# Minibinder variants against a putative Ferroglobus flavodoxin

The target was a putative flavodoxin from Ferroglobus, possibly one domain of it: MSGSVLYFSYTGNSKKIAKTLAKEVKAKLIEVKPVLELPYVFWLSLSFFPLLGFPVKDVEVKDYRVAVCFPKWTFNCPPITELLKRGVFRGKKVFLFISYAGWREKEYADFYEKLFESFGAKVQLVELVKRDELKSSQIVRFKNLWML

The starting binder had this sequence: QEESLKDMLKEKKDLAEEAVELARKVAKSSGDEKKKLTAELEKELAELISALFDALIKEFESQ

Modelled complex:
Amino acid sequence: MSGSVLYFSYTGNSKKIAKTLAKEVKAKLIEVKPVLELPYVFWLSLSFFPLLGFPVKDVEVKDYRVAVCFPKWTFNCPPITELLKRGVFRGKKVFLFISYAGWREKEYADFYEKLFESFGAKVQLVELVKRDELKSSQIVRFKNLWML
Amino acid sequence: QEESLKDMLKEKKDLAEEAVELARKVAKSSGDEKKKLTAELEKELAELISALFDALIKEFESQ
Repeated sequence: MSGSVLYFSYTGNSKKIAKTLAKEVKAKLIEVKPVLELPYVFWLSLSFFPLLGFPVKDVEVKDYRVAVCFPKWTFNCPPITELLKRGVFRGKKVFLFISYAGWREKEYADFYEKLFESFGAKVQLVELVKRDELKSSQIVRFKNLWML
Repeated sequence: QEESLKDMLKEKKDLAEEAVELARKVAKSSGDEKKKLTAELEKELAELISALFDALIKEFESQ
């Protein structure tokens, strides 16, 4: 029954996805907020460094079931990588929803699936969402696996 | 071109990590110290942008 949907979003796409998922499974919605707000170009520059975290305001995730919504940037989403390094997802049942607009989204998704698992998460689902266009089939798969 | 990017990322990794550490310090600071640290952070991020300029242009074009 209980669960959380975490999101980090710059343009709003990941936030919109997260809101939809949280409504569908009646989960808590938690925003991941960097300690500083940066212009987009600075985020994109930092994103070239694959294992670089960026400090975020304190986040507590007590639920076992967790969906994580975040954007595809070049090689890295530093606020999410920071949470991984802090062990936030260790031992949890995790569902990844990655918002993309450009290219190499599959490689990015594969990278994060392995990265989450290397930090002890039990990754159950990885979905690639073009911008904010979450498909009904993606929601059905999410709900089915969420309920197991 | 990709070899050049990989070499530059290795060269600038320490700068990127320093920028993140500065961001942590800015978040914990206040007043004049915060202004000074923010300026240092902006300088380091500007250096990263300059080093990554061509790669950033390609990434913006793919968005």

All structures and changes in binding described here were predicted computationally, and none was confirmed by measurement.

## L9Y+A23G+L45I

L9Y+A23G+L45I likely made a far poorer binder than the starting design, which remained the current lead. In the binder's first helix, Y9 met target F48 and F49 as leucine had, but G23 only grazed target F54. In the second helix, I45 kept target F42 and lost target L46. Thinner hydrophobic coverage at these last two sites may have been the cost.

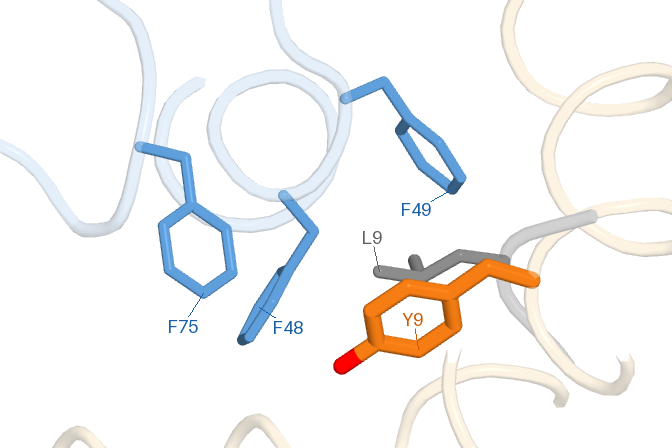
L9Y beside target F48, F49 and F75, with the old side chain gray, the new one orange and target residues blue. Dashes in these pictures mark polar contacts in a single prediction; the text follows the consensus of the predictions, so the two can differ.

## L41I+L48H

Carrying L41I+L48H, the binder was predicted to be much weaker than the current lead. Both changes were in the second helix. I41 improved a marginal contact with target L36, while H48 stayed against target F49 and added a hydrogen bond to target S45. That bond may not have repaid the cost of burying a polar ring where leucine had been.

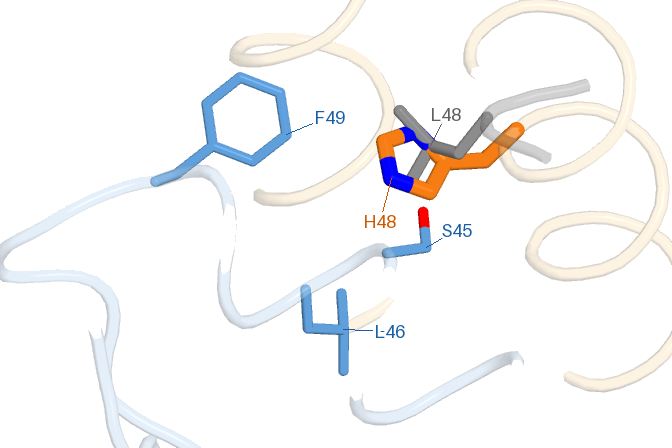
L48H with target S45, L46 and F49.

## V20I+L48H+F60Y

V20I+L48H+F60Y sharply lowered predicted affinity. In the lead, first-helix V20 lay against target L52 and F54, and second-helix L48 and F60 met target F49 and Y40/L44, respectively. The variant could not be placed reliably on the target, so there were no new contacts to interpret. L48H had now appeared in two unfavorable variants, though never alone.

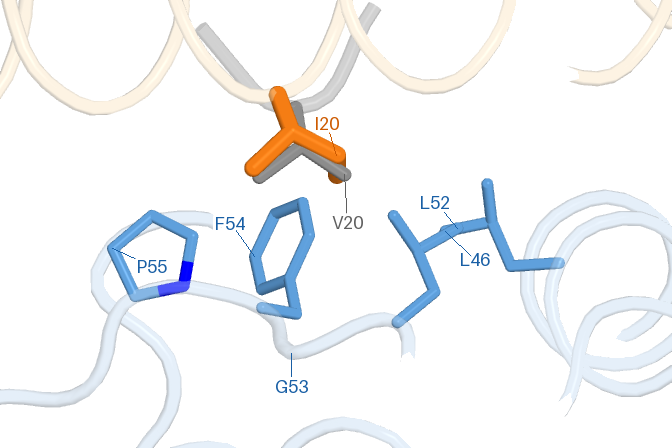
V20I with target L46, L52, G53, F54 and P55.

## L5I+L45R

L5I+L45R was expected to leave the binder holding the target less tightly. Near the binder's N terminus, I5 gave up leucine's contact with target F48. R45 kept target F42 but traded target L46 for P39. Arginine's aliphatic stem can lie along a ring, but its charged tip likely suited this oily patch poorly.

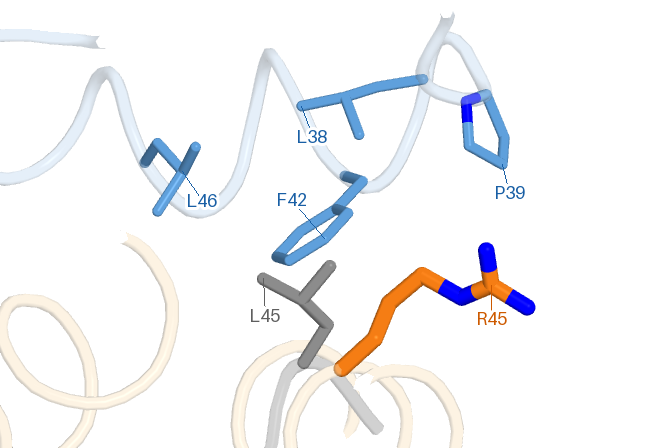
L45R with target L38, P39, F42 and L46.

## V26I+E44T+L52V

V26I+E44T+L52V appeared to leave predicted binding about equal to that of the current lead, and was not carried forward. First-helix I26 still met target L36, second-helix V52 still met target S45 and F48, and binder position 44 had no stable contact either way. Binder A55 lost target F48 and binder L56 lost target L44, so those losses need not bring a net penalty.

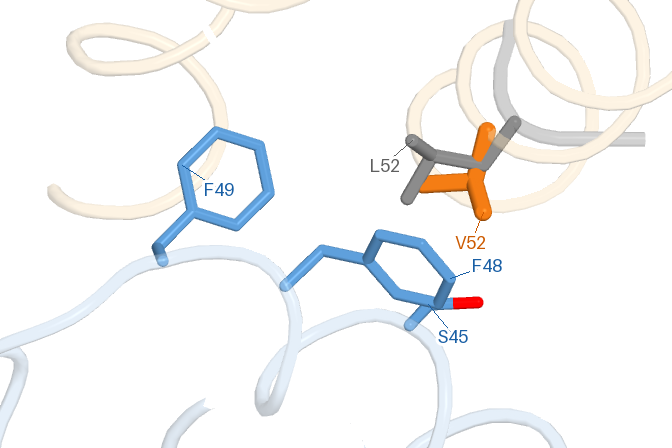
L52V with target S45, F48 and F49.

## L9R+L56M

Relative to the current lead, L9R+L56M was predicted to bind worse. Second-helix M56 preserved leucine's contacts with target L44 and F48, while R9 shifted from the target's F48/F49 pair to F49 and P50. Putting a charge beside those rings was a plausible cost, although binder S62 also lost its hydrogen bond to target W103.

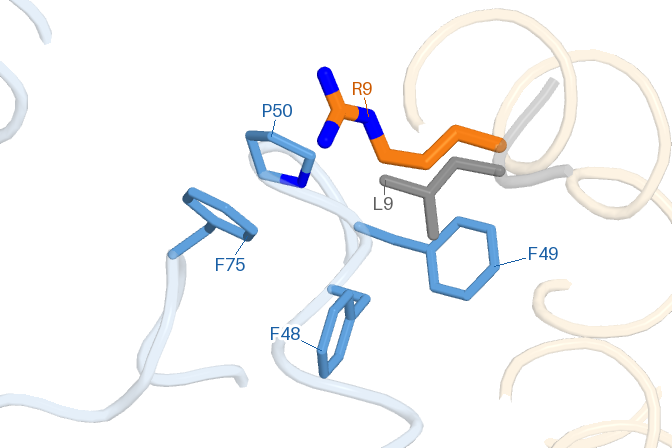
L9R with target F48, F49, P50 and F75.

## E2F+L9F+I49K

E2F+L9F+I49K likely gave a much poorer binder. F2 gave up the salt bridge to target R104, and F9 lost target F48 and only brushed F49. In the second helix, K49 kept target V41 but lost F42, suggesting that lysine replaced a branched hydrophobic side chain poorly. Any of these losses could have contributed.

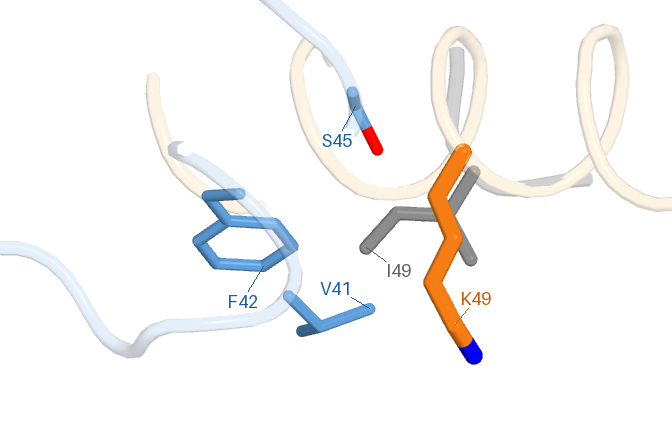
I49K with target V41, F42 and S45.

## L41A+L48M+A55E

With L41A+L48M+A55E, the binder was modelled as far weaker. All three changes lay in the second helix. A41, like leucine, hardly reached target L36, and M48 added target S45 and L46 to its F49 contact. E55 lost alanine's contact with target F48, and a carboxylate beside that aromatic face may have outweighed methionine's wider reach.

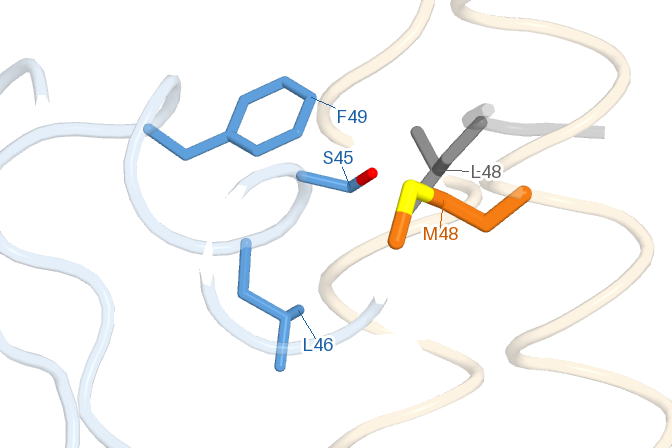
L48M with target S45, L46 and F49.

## A46K+I49V

A46K+I49V raised predicted affinity, and this variant became the current lead. In the second helix, A46 had made no stable contact, whereas K46 reached target F42, presumably through its methylene chain. V49 retained target V41 and F42 with a smaller side chain. The benefit could have come from fuller coverage of F42, an easier fit at position 49, or both.

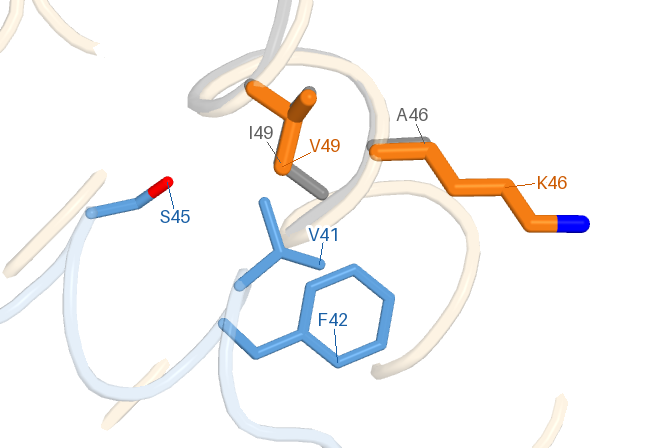
I49V and A46K with target V41, F42 and S45.

## R24L+E59V

R24L+E59V weakened computed binding, so the lead stayed A46K+I49V. First-helix L24 kept target P55 but forfeited the salt bridge to target E82, while also removing a positive charge near target R86. Second-helix E59 had touched target L44 and T74 and paired with K72, whereas V59 held none of them. These peripheral sites seemed to reward long, charged side chains.

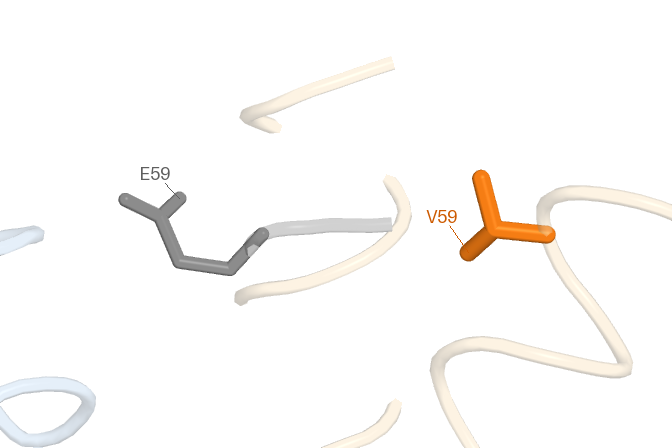
E59V, with the old binder laid onto the new pose and no target residue close enough to draw.

## A23G+R24V+A27F

A23G+R24V+A27F was predicted to render the binder much less potent at binding the target. Along the first helix, G23 lost target F54, and V24 kept target P55 but lost the E82 salt bridge. F27 added target K57 to alanine's V35 contact, apparently without compensating. Glycine may also have destabilized the helix.

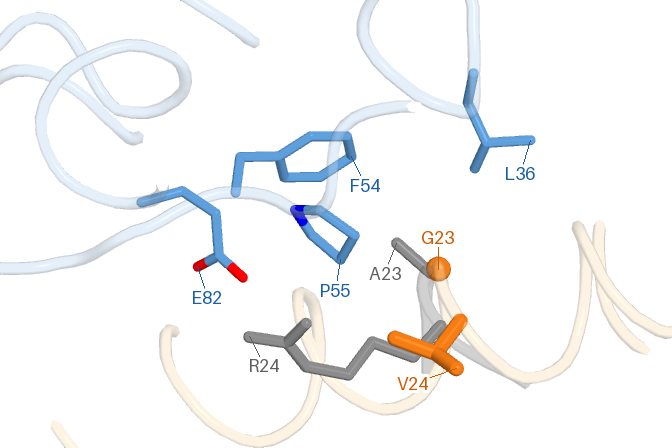
R24V and A23G with target L36, F54, P55 and E82.

## V20F+L45D

Against the current lead, V20F+L45D was expected to bind far worse. No trustworthy pose emerged, leaving only the old contacts as a guide. Binder V20 had fitted against target L52 and F54, where a ring might crowd. Binder L45 had covered target L38, F42 and L46, an inhospitable setting for aspartate.

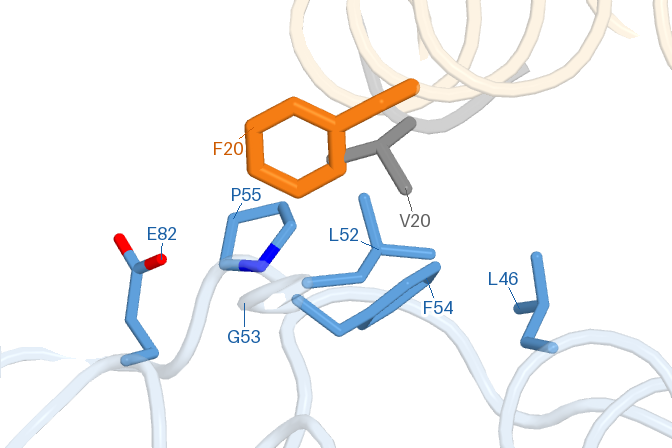
V20F laid onto the earlier design's pose, with target L46, L52, G53, F54, P55 and E82.

## A16W+A55F+Q63I

A16W+A55F+Q63I likely produced a much poorer binder. First-helix W16 reached target S45 and L46 as well as F49, but binder L48 lost F49. F55 lost alanine's contact with target F48, and C-terminal I63 dropped glutamine's faint contacts with target Y40, L44 and G102. Large rings may have pried apart surfaces that alanine had allowed to close.

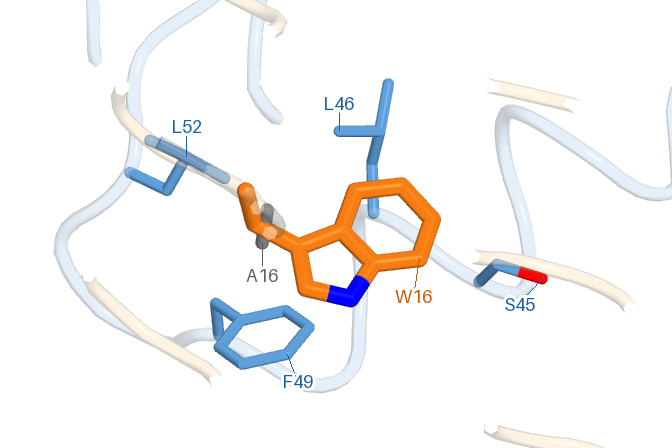
A16W with target S45, L46, F49 and L52.

## K13R+L15I+F60L

Carrying K13R+L15I+F60L, the binder was predicted to be stronger, and it became the current lead, retaining A46K+I49V. In the first helix, K13 had only skimmed target F49, whereas R13 lay against it and hydrogen-bonded to the backbone of target P50. Binder position 15 stayed off the interface, and L60 preserved phenylalanine's contacts with target Y40 and L44. Arginine's flat, hydrogen-donating guanidinium offered the most visible explanation, but was not tested alone.

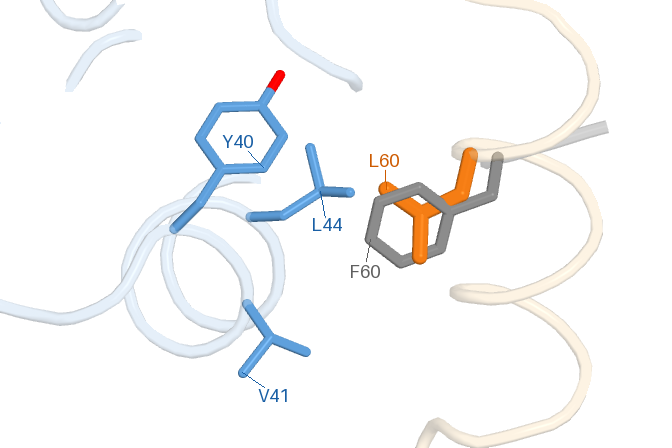
F60L with target Y40, V41 and L44.

## M8L+V26A+E42Y

M8L+V26A+E42Y cut predicted affinity steeply relative to the new lead. Binder position 8 had no stable contact before or after, and A26 retained little of valine's hold on target L36. In the second helix, Y42 reached target F42, which glutamate had not, but binder K46 lost that ring. Tyrosine may simply have displaced an existing contact.

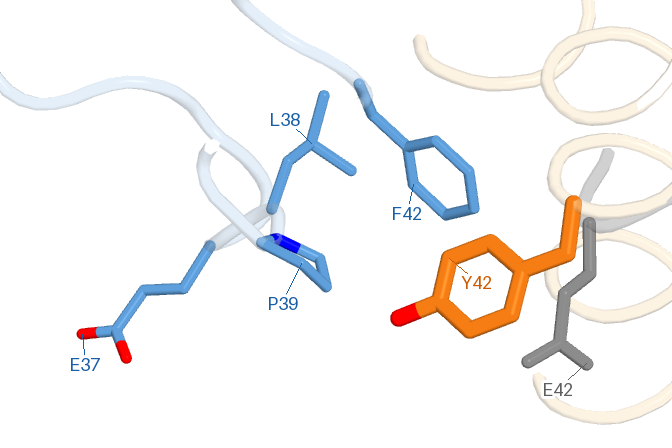
E42Y with target E37, L38, P39 and F42.

## E2M+L52V

E2M+L52V left the modelled binder less tightly bound. E2 had no stable contact in this lead, whereas M2 reached target F75, W103 and R104. V52 kept leucine's partners, target S45, F48 and F49. However, binder L45 lost target L38 and L46, and binder K46 lost target F42, suggesting that a gain at the tip came with a poorer central fit.

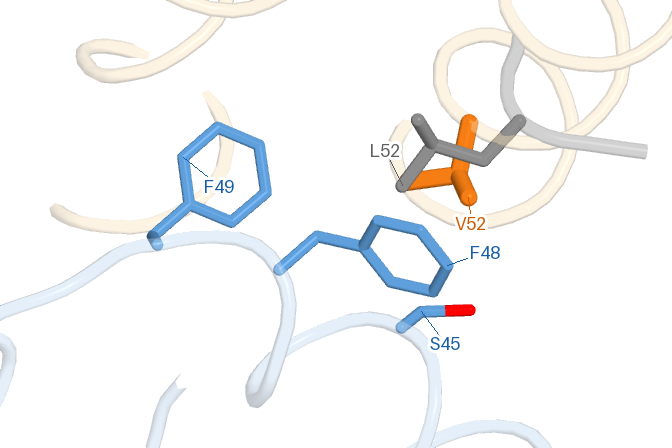
L52V with target S45, F48 and F49.

## K10E+R13E+L52A

K10E+R13E+L52A was expected to make the binder far less potent at binding. Binder position 10 made no stable contact in either form. E13 lost the hydrogen bond to the target's P50 backbone and scarcely met F49, while A52 kept only target F48. A carboxylate cannot donate that bond, and alanine probably left the central site underfilled.

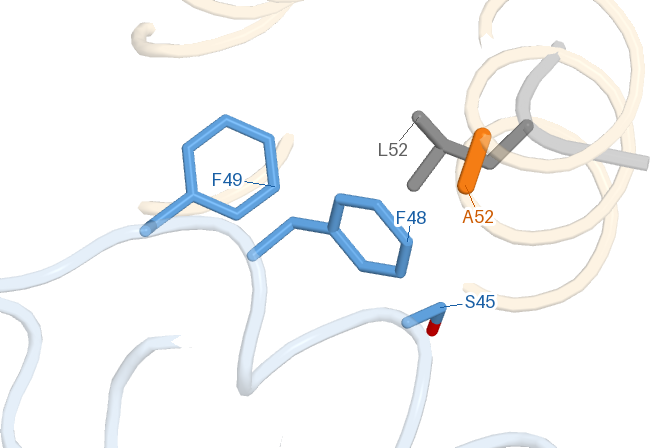
L52A with target S45, F48 and F49.

## K6F+A27G+L52V

Compared with the current lead, K6F+A27G+L52V was predicted to bind worse. In the first helix, F6 gained target P50 and F75 where lysine had no stable contact, while G27 nearly lost target V35. V52 again kept its partners. Since L52V had also appeared in a neutral variant, it could not be singled out, and glycine's poor helix propensity may have contributed.

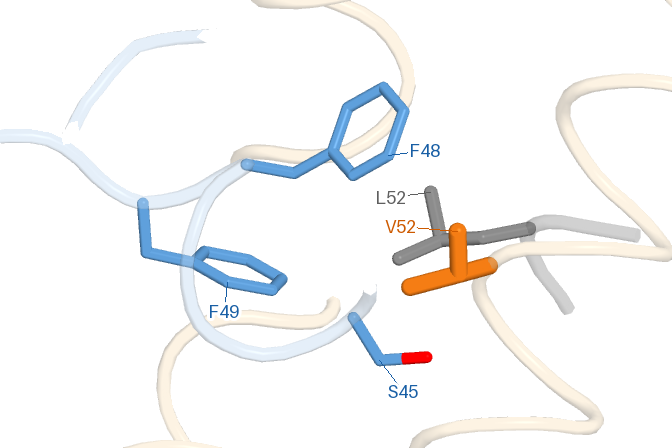
L52V with target S45, F48 and F49.

## E42Y+E44T

E42Y+E44T likely made a far poorer binder, and the lead was unchanged. Neither second-helix glutamate had a stable target contact. T44 made none either, and Y42 only grazed target E37, L38 and F42, while binder K46 again lost F42. With E44T tolerated earlier in different company, suspicion fell on E42Y, although the contacts did not fully explain so large a drop.

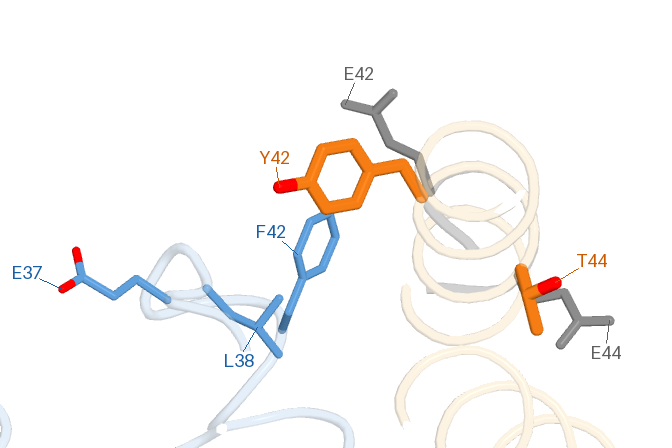
E42Y and E44T with target E37, L38 and F42.

## The final design

The best design overall carried K13R+L15I+A46K+I49V+F60L. It was predicted to bind better than the starting design, with a confidently modelled interface.

Its sequence was: QEESLKDMLKEKRDIAEEAVELARKVAKSSGDEKKKLTAELEKELKELVSALFDALIKELESQ

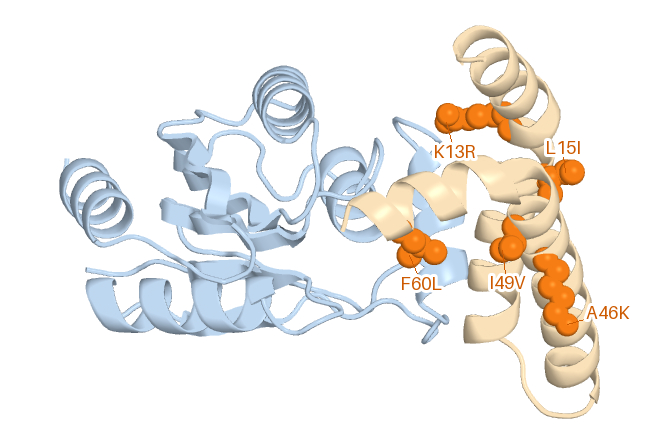
The whole final complex, with the target pale blue, the binder pale orange and side chains that differ from the start as orange spheres.

## What the target wants from a binder

The predictions favored mostly aliphatic side chains fitted around the target's exposed aromatic rings. Binder L5, L9, L48, L52 and L56 surrounded target F48 and F49, with small alanines at 16 and 55. Binder L45, V49 and the long K46 covered target F42. Binder V20, A23, V26 and A27 followed the target loops bearing V35, L36, L52 and F54, and L60 sufficed against target Y40 and L44.

Around this hydrophobic center, the predictions favored long polar side chains with specific partners: binder R13 with the target's P50 backbone, R24 with target E82, and E59 with target K72.

They disfavored variants with charged or polar groups at binder positions 9, 45, 48, 49 and 55, large rings at 9, 16, 20, 42 and 55, glycine at 23 or 27, or alanine at 26 or 52. Because changes always came in groups, these preferences remained inferences. Added contacts were repeatedly not enough to improve predicted binding, and both gains kept the existing hydrophobic contacts while extending a basic side chain along a target phenylalanine.